Scientist: The surface in question belongs to the N-terminal domain-containing protein DjlA, a co-chaperone from Desulfatibacillum. It pairs a charged stretch of helix with a loop near the chain's end, and here is the target: MNENDVVACLANVLMIAGSDNKFTLQEQEIVEWVRLELGADDALLEQAVALVHGGNYQITPAGRFSDQVRNLEDMLLVSMADNTLAAEEKKEILHFAQQLKLTQDQINRMLAQTKALLKGVGRRCNACGTSLDPSDNFCTECGAKIQ

Scientist: The binder is an antibody Fv, numbered sequentially along each chain, and the starting heavy and light chains are: VH: DVQLQESGPSLVKPSQTLSLTCSVTGDSITSTVWSWIRKFPGNRLEYMGYVDDDGDTYYNPSLKSRISITRDTSKNQYYLDLNSVTTEDTATYYCANLAKDYWGQGTLVTVSA VL: DIVLTQSPATLSVTPGNSVSLSCRASQSVRNKLHWYQQKSHESPRLLIKAASTRMSGIPSRFSGSGSGTDFTLSINSVETEDFGMYFCQQRQDQNFTFGGGTKLEIK

The predicted pose of the binder on its target:
């Protein structure tokens, strides 16, 4: 993906997460994890924040099909952490999913995987105390097993 | 304060087993993960493997069946055994706790006939 | 295996000048990229963890940047104590591989 696509992917997630000053700790960790998975530096995240706060941004598909599927998963993850998600934002997520032509079975599996991943958000390593990425099965700081 | 110190022979003959001890003071070896790393002549570092807080191990695939990392919790020591050494195993060997950036001083092991 | 390629292999610099050291990964390591310094006759010392987080006690002239596959260690106004070897290490997978190193030496 080019930098404009990365900014759009980040902006899509930020639209679901809401404003900066209403981010929960869990939402902050999810946004940071998404930034790192996209390979974005702080400058690209700042551009995405500015785009969303400009008030005219609409959720926009970006990148190839696989990038768009990942972006949908990221939006779902942050939506499950957000207790104040508006009905319009839920419709936008559903519309995005429909454009990808996902079957109901694919959507159901994606929701189940996202729910499981959400349980991993905020975990810390028992051996060294570092924050753990939600999808890791070992601690990337020290090597210790998770669970 | 945590201290790590490597000990063992400085000279090993080819085909023998290289055996090193890391003595840990100031922390329990059952509290976290402990690693072995080596530095070859020419300043190249190689991660060798670790023993975790449960006593389970991970080994660099390039060292496969030649490497064994063990521990003795009553002595607060952990060990490196490297079998069937060649001159290419000549290196400075370090024990380390990577999460806290604690390293031993290193011990040079020369493999020579 | 995740291969880390450091460049340049040797970097000659006059004290007071600034330098940048490159580390490139064969596949994404996210931000799980760390920078070590090793001076002659010393053990390695962690300078930067997780691509950009400077360790306690490390001078502010050291900074790290990058994510994914391309990473940079920057040293602003190199001091004589900075000469030595610099290594990157990834912790994306359990085989915590190191790069080949960059030797920083006086010009």
């Amino acid at each position: 993906m080019n930098e404009n696509d990365v900014v759009a992917c980040l902006a899509n997630v930020l639209m679901i997460a809401g404003s900066d000053n209403k981010f929960t700790l869990q939402e902050q960790e999810i946004v940071e994890w998404v930034r790192l998975e996209l390979g974005a530096d702080d400058a690209l995240l700042e551009q995405a924040v500015a785009l969303v706060h400009g008030g005219n941004y609409q959720i926009t598909p970006a990148g190839r099909f696989s990038d768009q599927v990942r972006n949908l998963e990221d939006m779902l993850l942050v939506s499950m952490a957000d207790n104040t998600l508006a009905a319009e934002e839920k419709k936008e997520i559903l519309h995005f999913a429909q454009q990808l032509k996902l079957t109901q079975d694919q959507i159901n599996r994606m929701l189940a995987q996202t729910k499981a991943l959400l349980k991993g958000v905020g975990r810390r390593c028992n051996a060294c105390g570092t924050s753990l990425d939600p999808s890791d099965n070992f601690c990337t700081e020290c090597g210790a097993k998770i669970q | 304060d945590v201290q790590l110190q490597e000990s063992g022979p400085s000279l090993v003959k080819p085909s023998q087993t290289l055996s090193l001890t890391c003595s840990v003071t100031g922390d329990s070896i059952t509290s976290t993960v402990w690693s072995w790393i080596r530095k070859f002549p020419g300043n190249r570092l190689e991660y060798m493997g670790y023993v975790d807080d449960d006593g389970d191990t991970y080994y660099n695939p390039s060292l496969k069946s030649r490497i064994s990392i063990t521990r003795d919790t009553s002595k607060n020591q952990y060990y490196l055994d490297l079998n069937s050494v060649t001159t290419e195993d000549t290196a400075t060997y370090y024990c380390a706790n990577l999460a806290k950036d604690y390293w031993g001083q290193g011990t040079l092991v020369t493999v020579s006939a | 295996d995740i291969v880390l390629t450091q460049s340049p292999a040797t970097l000659s610099v006059t004290p007071g000048n600034s330098v940048s050291l490159s580390c490139r990964a064969s596949q994404s390591v996210r931000n799980k990229l760390h920078w070590y310094q090793q001076k002659s006759h010393e053990s390695p010392r962690l300078l930067i963890k997780a691509a950009s987080t400077r360790m306690s006690g490390i001078p502010s002239r050291f900074s790290g940047s990058g994510s994914g596959t391309d990473f940079t260690l920057s040293i602003n106004s190199v001091e004589t104590e900075d000469f030595g070897m610099y290594f990157c290490q990834q912790r994306q997978d359990q085989n915590f591989t190191f790069g080949g190193g960059t030797k920083l030496e006086i010009k």

Colleague: On the target, the helix offers E32, W33, R35, L36, E37 and L38, with G39 to D41 just beyond. The other side runs from N126 to K145, where D133, D136 and E141 are acidic, K145 is basic, and F138 and C142 are greasy. Nobody has measured binding here; both the structures and the effects we discuss come from a structure prediction model. For the starting design, that model gives no confident pose.

Scientist: Take light-chain R30L/R91I/D93E first. R30 is in the first light-chain loop, R91 and D93 in the third. What happens?

Colleague: The mutant ranks lower than the start, which stays the best design so far. Neither version has a trustworthy pose, so no contacts explain the drop. Two positive charges become greasy side chains while D93E keeps its charge, and losing positive charge may hurt near so acidic a surface.

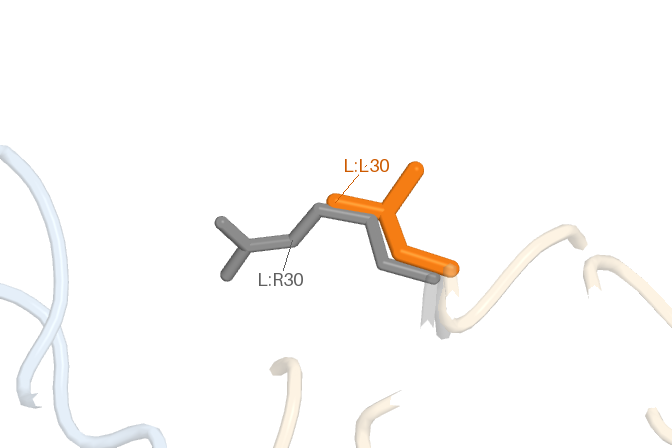
Light-chain R30L, with the old side chain gray, the new one orange and the target blue, the old binder laid onto the new pose; no target residue is close enough to be drawn. Throughout, dashed lines are the polar contacts of just the one model drawn; only those that persist from model to model count as bonds in the text.

Scientist: And heavy-chain S31I/light-chain R91I? S31 sits in the first heavy-chain loop.

Colleague: It scores below the start, so neither substitution is kept. Again there is no reliable pose on either side. S31I swaps a small polar residue for a bulky greasy one, and R91I removes a positive charge. Either could be costly, and this mutant can't separate them.

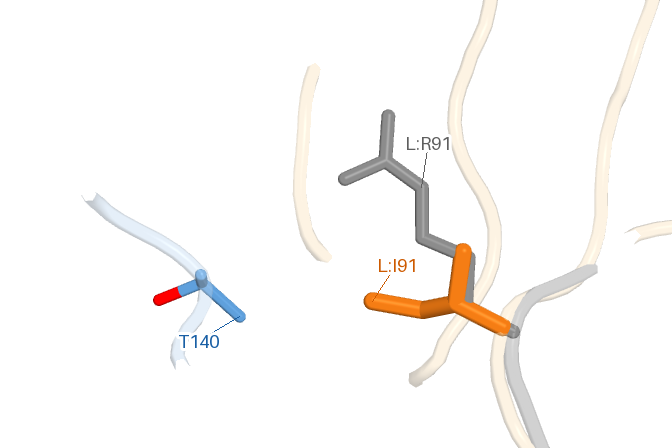
Light-chain R91I beside target residue T140, with the old binder laid onto the new pose.

Scientist: Next is heavy-chain Y50D/light-chain N31D, one substitution in the second heavy-chain loop and one in the first light-chain loop.

Colleague: Predicted affinity is about level with the start, and the start remains the best design so far. Y50D trades an aromatic ring for a negative charge, and N31D adds a charge at similar size. With no confident pose before or after, the contacts can't say why the pair makes so little difference.

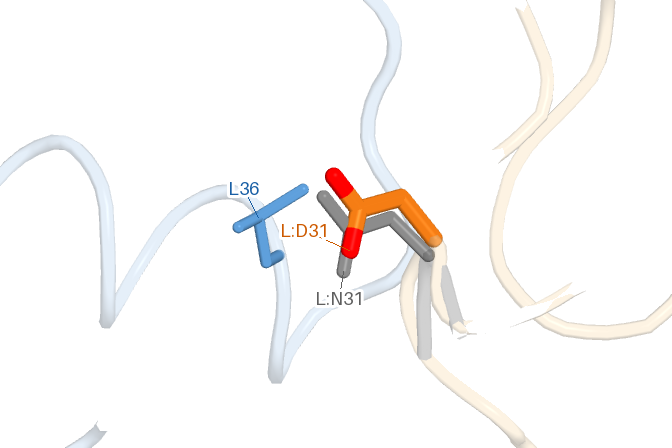
Light-chain N31D beside target residue L36.

Scientist: What about light-chain R91T/D93N/F96M, all in the third loop?

Colleague: That is a predicted loss, and the start is retained. R91T and D93N each remove a charge, while F96M replaces a flat ring with a flexible chain. The pose is uncertain throughout, so the blame can't be assigned, though losing the arginine's charge is again a plausible cost.

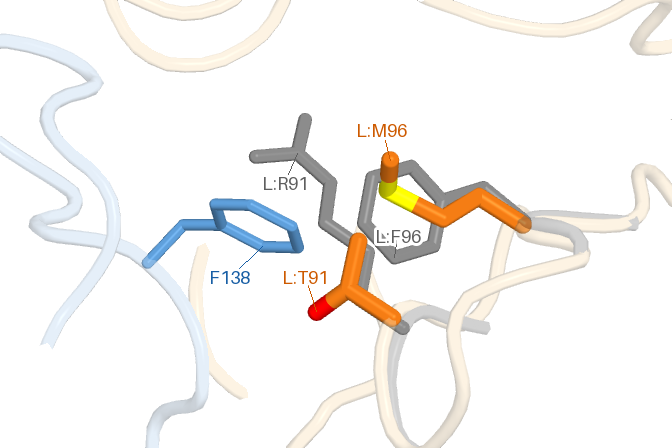
Light-chain R91T and F96M near target residue F138, with the old binder laid onto the new pose.

Scientist: Now light-chain N31Y/D93E, which puts an aromatic residue in the first loop and lengthens an acid in the third.

Colleague: This mutant ranks far higher and becomes the best design so far, so Y31 and E93 carry forward. A confident pose appears, with Y31 lying against the target's W33, L36, E37 and D133 and hydrogen-bonding to D133. E93 only grazes F138. The contacts suggest that the tyrosine matters more, since its ring suits a greasy patch and its hydroxyl suits an acid, but the two substitutions came together.

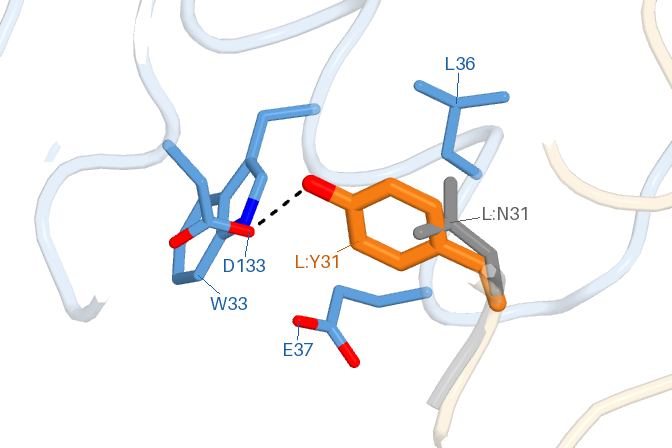
Light-chain N31Y among target residues W33, L36, E37 and D133, with the old binder laid onto the new pose.

Scientist: Does that tyrosine need its hydroxyl? Consider light-chain Y31F/T53A, with T53 in the second loop.

Colleague: The mutant scores far below the best design so far, which keeps Y31 and T53. F31 still packs against W33, L36 and E37 but has no hydrogen bond to D133. T53 hydrogen-bonds to the target's R35, whereas A53 makes only slight contact there. Farther off, heavy-chain D52 and D54 lose salt bridges with K145, and light-chain R91 loses one with E141. Light-chain Q94 and F96 gain contacts at G143 and C142. Losing two hydroxyls beside charged partners probably contributes, though their shares are unknown.

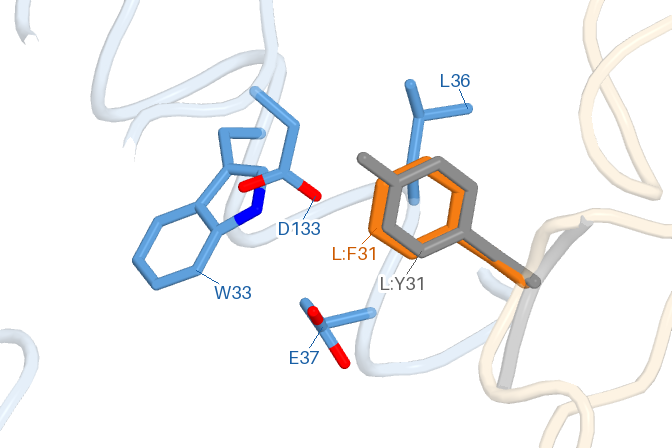
Light-chain Y31F among target residues W33, L36, E37 and D133.

Scientist: Then light-chain R30K/K32S, both in the first loop?

Colleague: A large predicted loss, so R30 and K32 stay. R30 forms salt bridges with E37, D133 and D136 and a hydrogen bond to S135; K30 keeps all of these except the one with E37. K32 forms salt bridges with D133 and D136, and packs against and hydrogen-bonds to T140. S32 keeps only that hydrogen bond. A new backbone-to-backbone hydrogen bond between light-chain G66 and the target's G39 doesn't rescue the ranking. Serine has no charge to offer the acids, which likely accounts for part of the drop.

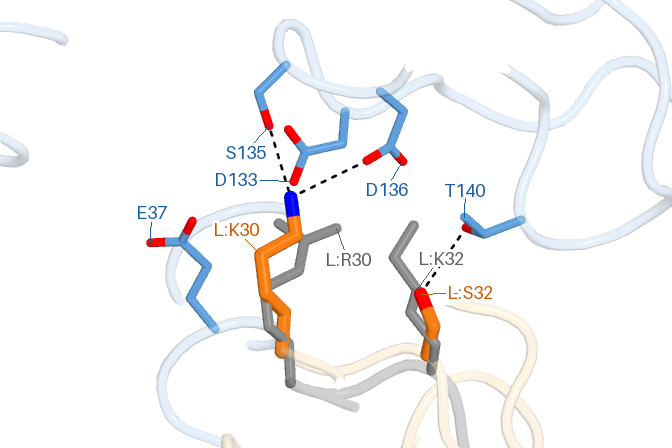
Light-chain R30K and K32S near target residues E37, D133, S135, D136 and T140.

Scientist: Let's turn to heavy-chain Y50E/light-chain R30S/light-chain S52T. S52 is in the second light-chain loop.

Colleague: Predicted affinity is far lower, and the best design so far is unchanged. There, Y50 packs on G143 and its side chain hydrogen-bonds to that residue's backbone. R30 has its salt bridges with the acids, and S52 hydrogen-bonds to R35 and to the backbone of A40 while resting against D41. The mutant has no confident pose, so none of these contacts can be relied on. Removing R30's charge opposite three acids is one likely cost, but three substitutions are entangled.

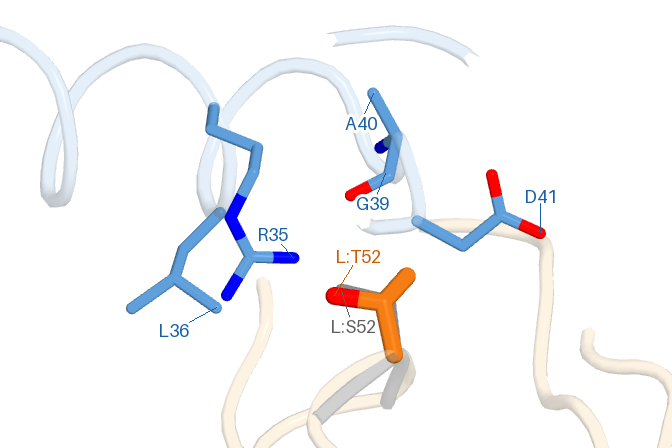
Light-chain S52T near target residues R35, L36, G39, A40 and D41, with the variant laid onto the earlier design's pose.

Scientist: How about heavy-chain V33H/light-chain S52G/light-chain Q94G?

Colleague: It ranks far lower, and nothing is carried forward. V33, in the first heavy-chain loop, packs on C142 and A144; S52 makes the contacts just described; Q94, in the third light-chain loop, packs on F138. After the change the pose is no longer confident. Histidine is more polar than valine, and glycine has no side chain to make contact with, so all three substitutions may cost something.

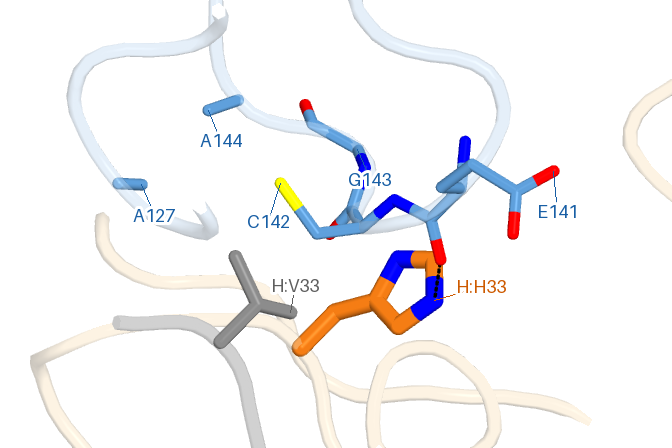
Heavy-chain V33H near target residues A127, E141, C142, G143 and A144.

Scientist: Next, heavy-chain T32D/Y50F, in the first and second loops.

Colleague: This one scores above the best design so far and replaces it, so D32 and F50 carry forward. T32's side chain hydrogen-bonds to the backbone of A127; D32 instead makes that link through its own backbone and also packs on C128. F50 still packs on G143 but loses Y50's hydrogen bond. Elsewhere, light-chain Q94 now hydrogen-bonds to the backbone of G143 and F96 reaches C142, while R91 loses its salt bridge with E141. The extra packing may help, but the contacts don't settle which substitution matters.

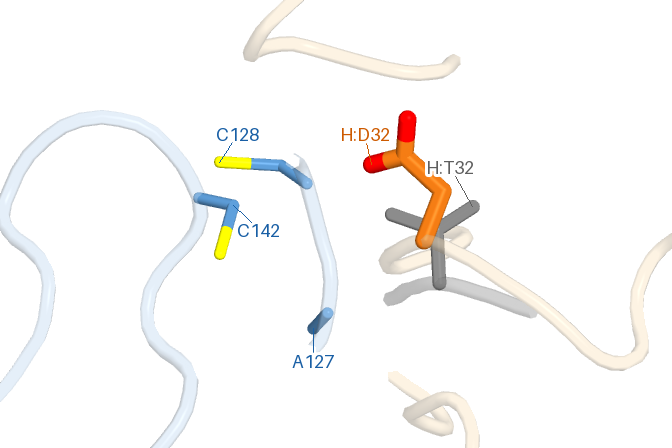
Heavy-chain T32D near target residues A127, C128 and C142.

Scientist: With those in place, what does heavy-chain D53Y/light-chain F96M do?

Colleague: It ranks lower, so D53 and F96 remain. In the second heavy-chain loop, D53 packs on A127, and Y53 widens that contact to include N126. In the third light-chain loop, F96 packs on F138, C142 and G143, whereas M96 touches only the last two, and lightly. Losing an aromatic ring beside F138 is the likelier cost, though the pair isn't separated.

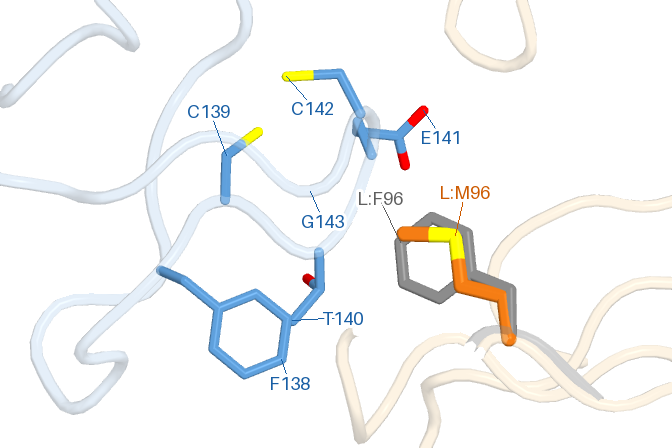
Light-chain F96M near target residues F138, C139, T140, E141, C142 and G143.

Scientist: And light-chain K32I/S52T?

Colleague: A predicted loss again, and a large one; K32 and S52 stay. I32 still packs on T140 but gives up the salt bridges with D133 and D136 and the hydrogen bond to T140. T52 keeps its hydrogen bond to R35, loses the one to the backbone of A40, and shifts its packing from D41 to G39. R30's hydrogen bond to S135 and F96's packing on F138 vanish too. A greasy side chain can't answer two acids, which probably explains some of the fall.

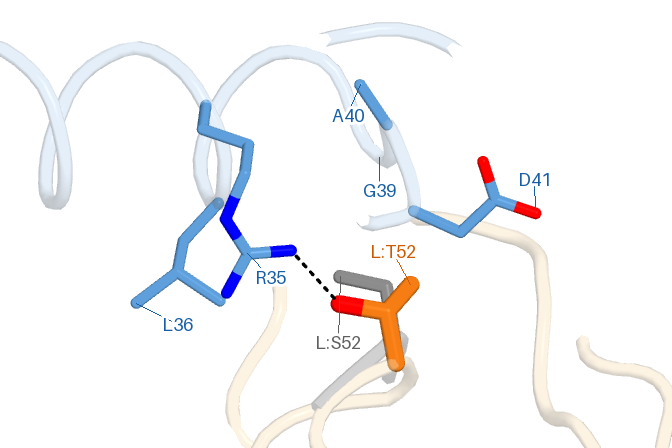
Light-chain S52T near target residues R35, L36, G39, A40 and D41.

Scientist: Consider heavy-chain S31D/light-chain Y31F/light-chain R91E.

Colleague: The mutant scores far below the best design so far, which stands. Heavy-chain S31 only brushes A127. Light-chain Y31 packs on W33, L36 and E37 and hydrogen-bonds to D133, while R91 packs on T140 and its side chain hydrogen-bonds to the backbone of E141. The mutant has no confident pose. R91E places a negative charge near the acidic E141, a likely source of repulsion, but its share can't be isolated.

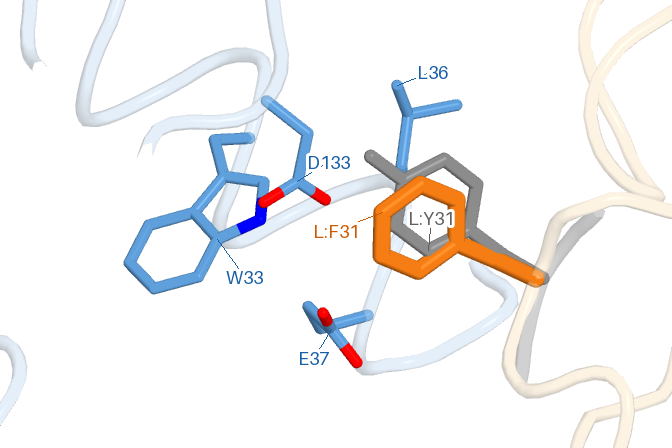
Light-chain Y31F near target residues W33, L36, E37 and D133, with the variant laid onto the earlier design's pose.

Scientist: What of heavy-chain D54A/light-chain Q92S/light-chain Q94K?

Colleague: It ranks higher and is the new best design so far, keeping A54, S92 and K94. D54, in the second heavy-chain loop, hydrogen-bonds to the target's Q147; A54 has no steady contact. S92 grazes F138 just as Q92 does. K94 matches Q94, packing on F138 and hydrogen-bonding to the backbone of G143. The gains lie elsewhere: light-chain A50 packs on L36, S67 hydrogen-bonds to the backbone of E37, and R91 has a salt bridge with E141. The substituted residues' own contacts don't explain the improvement.

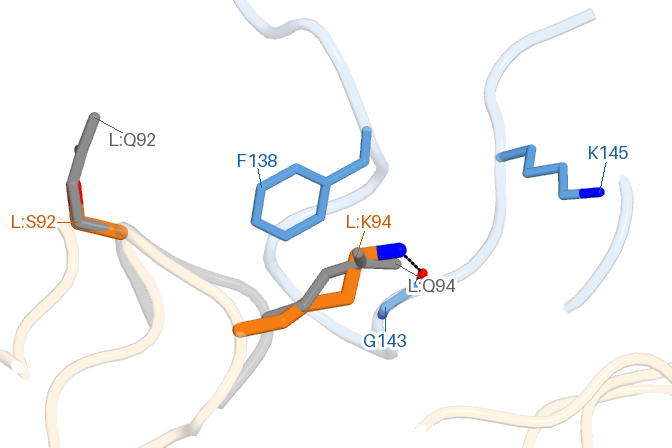
Light-chain Q94K and Q92S near target residues F138, G143 and K145.

Scientist: Then light-chain K32E/F96M?

Colleague: Predicted affinity is far lower, so K32 and F96 are kept. K32 has a salt bridge with D136 and both packs on and hydrogen-bonds to T140; F96 packs on F138, C142 and G143. The mutant's pose isn't confident. K32E turns an attraction to D136 into a likely repulsion, although F96M may add to the damage.

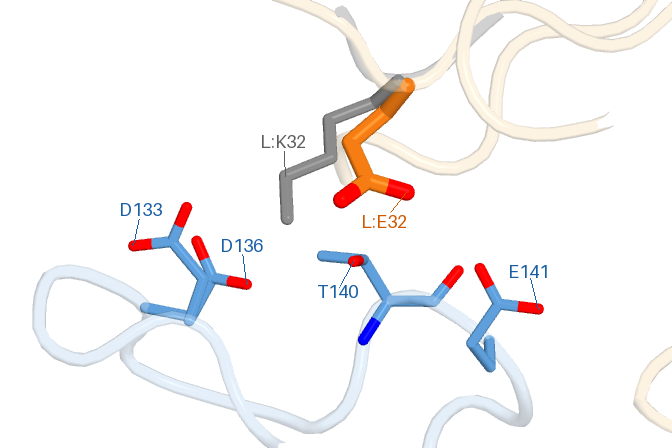
Light-chain K32E near target residues D133, D136, T140 and E141, with the variant laid onto the earlier design's pose.

Scientist: Which design finishes on top, and what does it contain?

Colleague: The one with heavy-chain T32D/Y50F/D54A and light-chain N31Y/Q92S/D93E/Q94K. It ranks far above the start, with a confident predicted interface, and its two chains read: VH: DVQLQESGPSLVKPSQTLSLTCSVTGDSITSDVWSWIRKFPGNRLEYMGFVDDAGDTYYNPSLKSRISITRDTSKNQYYLDLNSVTTEDTATYYCANLAKDYWGQGTLVTVSA VL: DIVLTQSPATLSVTPGNSVSLSCRASQSVRYKLHWYQQKSHESPRLLIKAASTRMSGIPSRFSGSGSGTDFTLSINSVETEDFGMYFCQQRSEKNFTFGGGTKLEIK

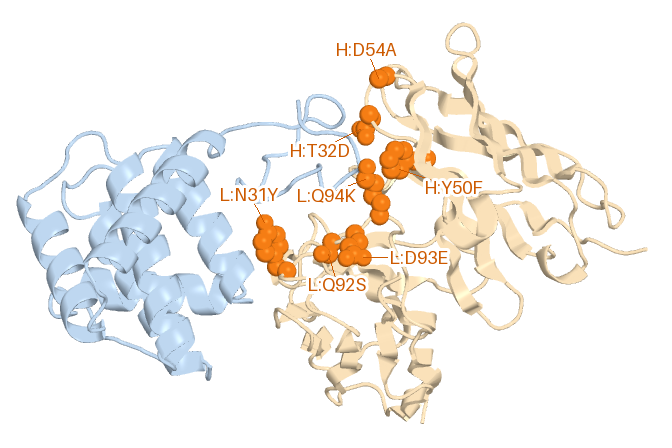
The whole final complex, with the target pale blue, the binder pale orange, and the side chains that differ from the start shown as orange spheres.

Scientist: So what does this target want from a binder?

Colleague: The predictions favor positive charge in the light chain facing the target's acids: arginine at 30, lysine at 32 and arginine at 91. Every replacement tried there falls in a lower-ranked mutant, always alongside other substitutions. Light-chain 31 favors tyrosine, with a ring for W33 and L36 and a hydroxyl for D133; phenylalanine appears only in mutants that rank far lower.

Scientist: And the remaining positions?

Colleague: Light-chain 96 seems to want phenylalanine against F138 and C142, since methionine ranks lower each time, though never alone. Light-chain 52 appears to suit small, polar serine near R35 and A40; threonine and glycine both occur in losing combinations. On the heavy chain, a small greasy valine at 33 fits C142 and A144, and position 50 accepts phenylalanine against G143, while glutamate there appears in a mutant that ranks far lower. Heavy-chain 54 can be alanine, at least alongside the light-chain changes made with it. Above all, avoid removing or reversing the light chain's positive charges, and avoid trading its key aromatic side chains for ones that lose the hydroxyl at 31 or the ring at 96.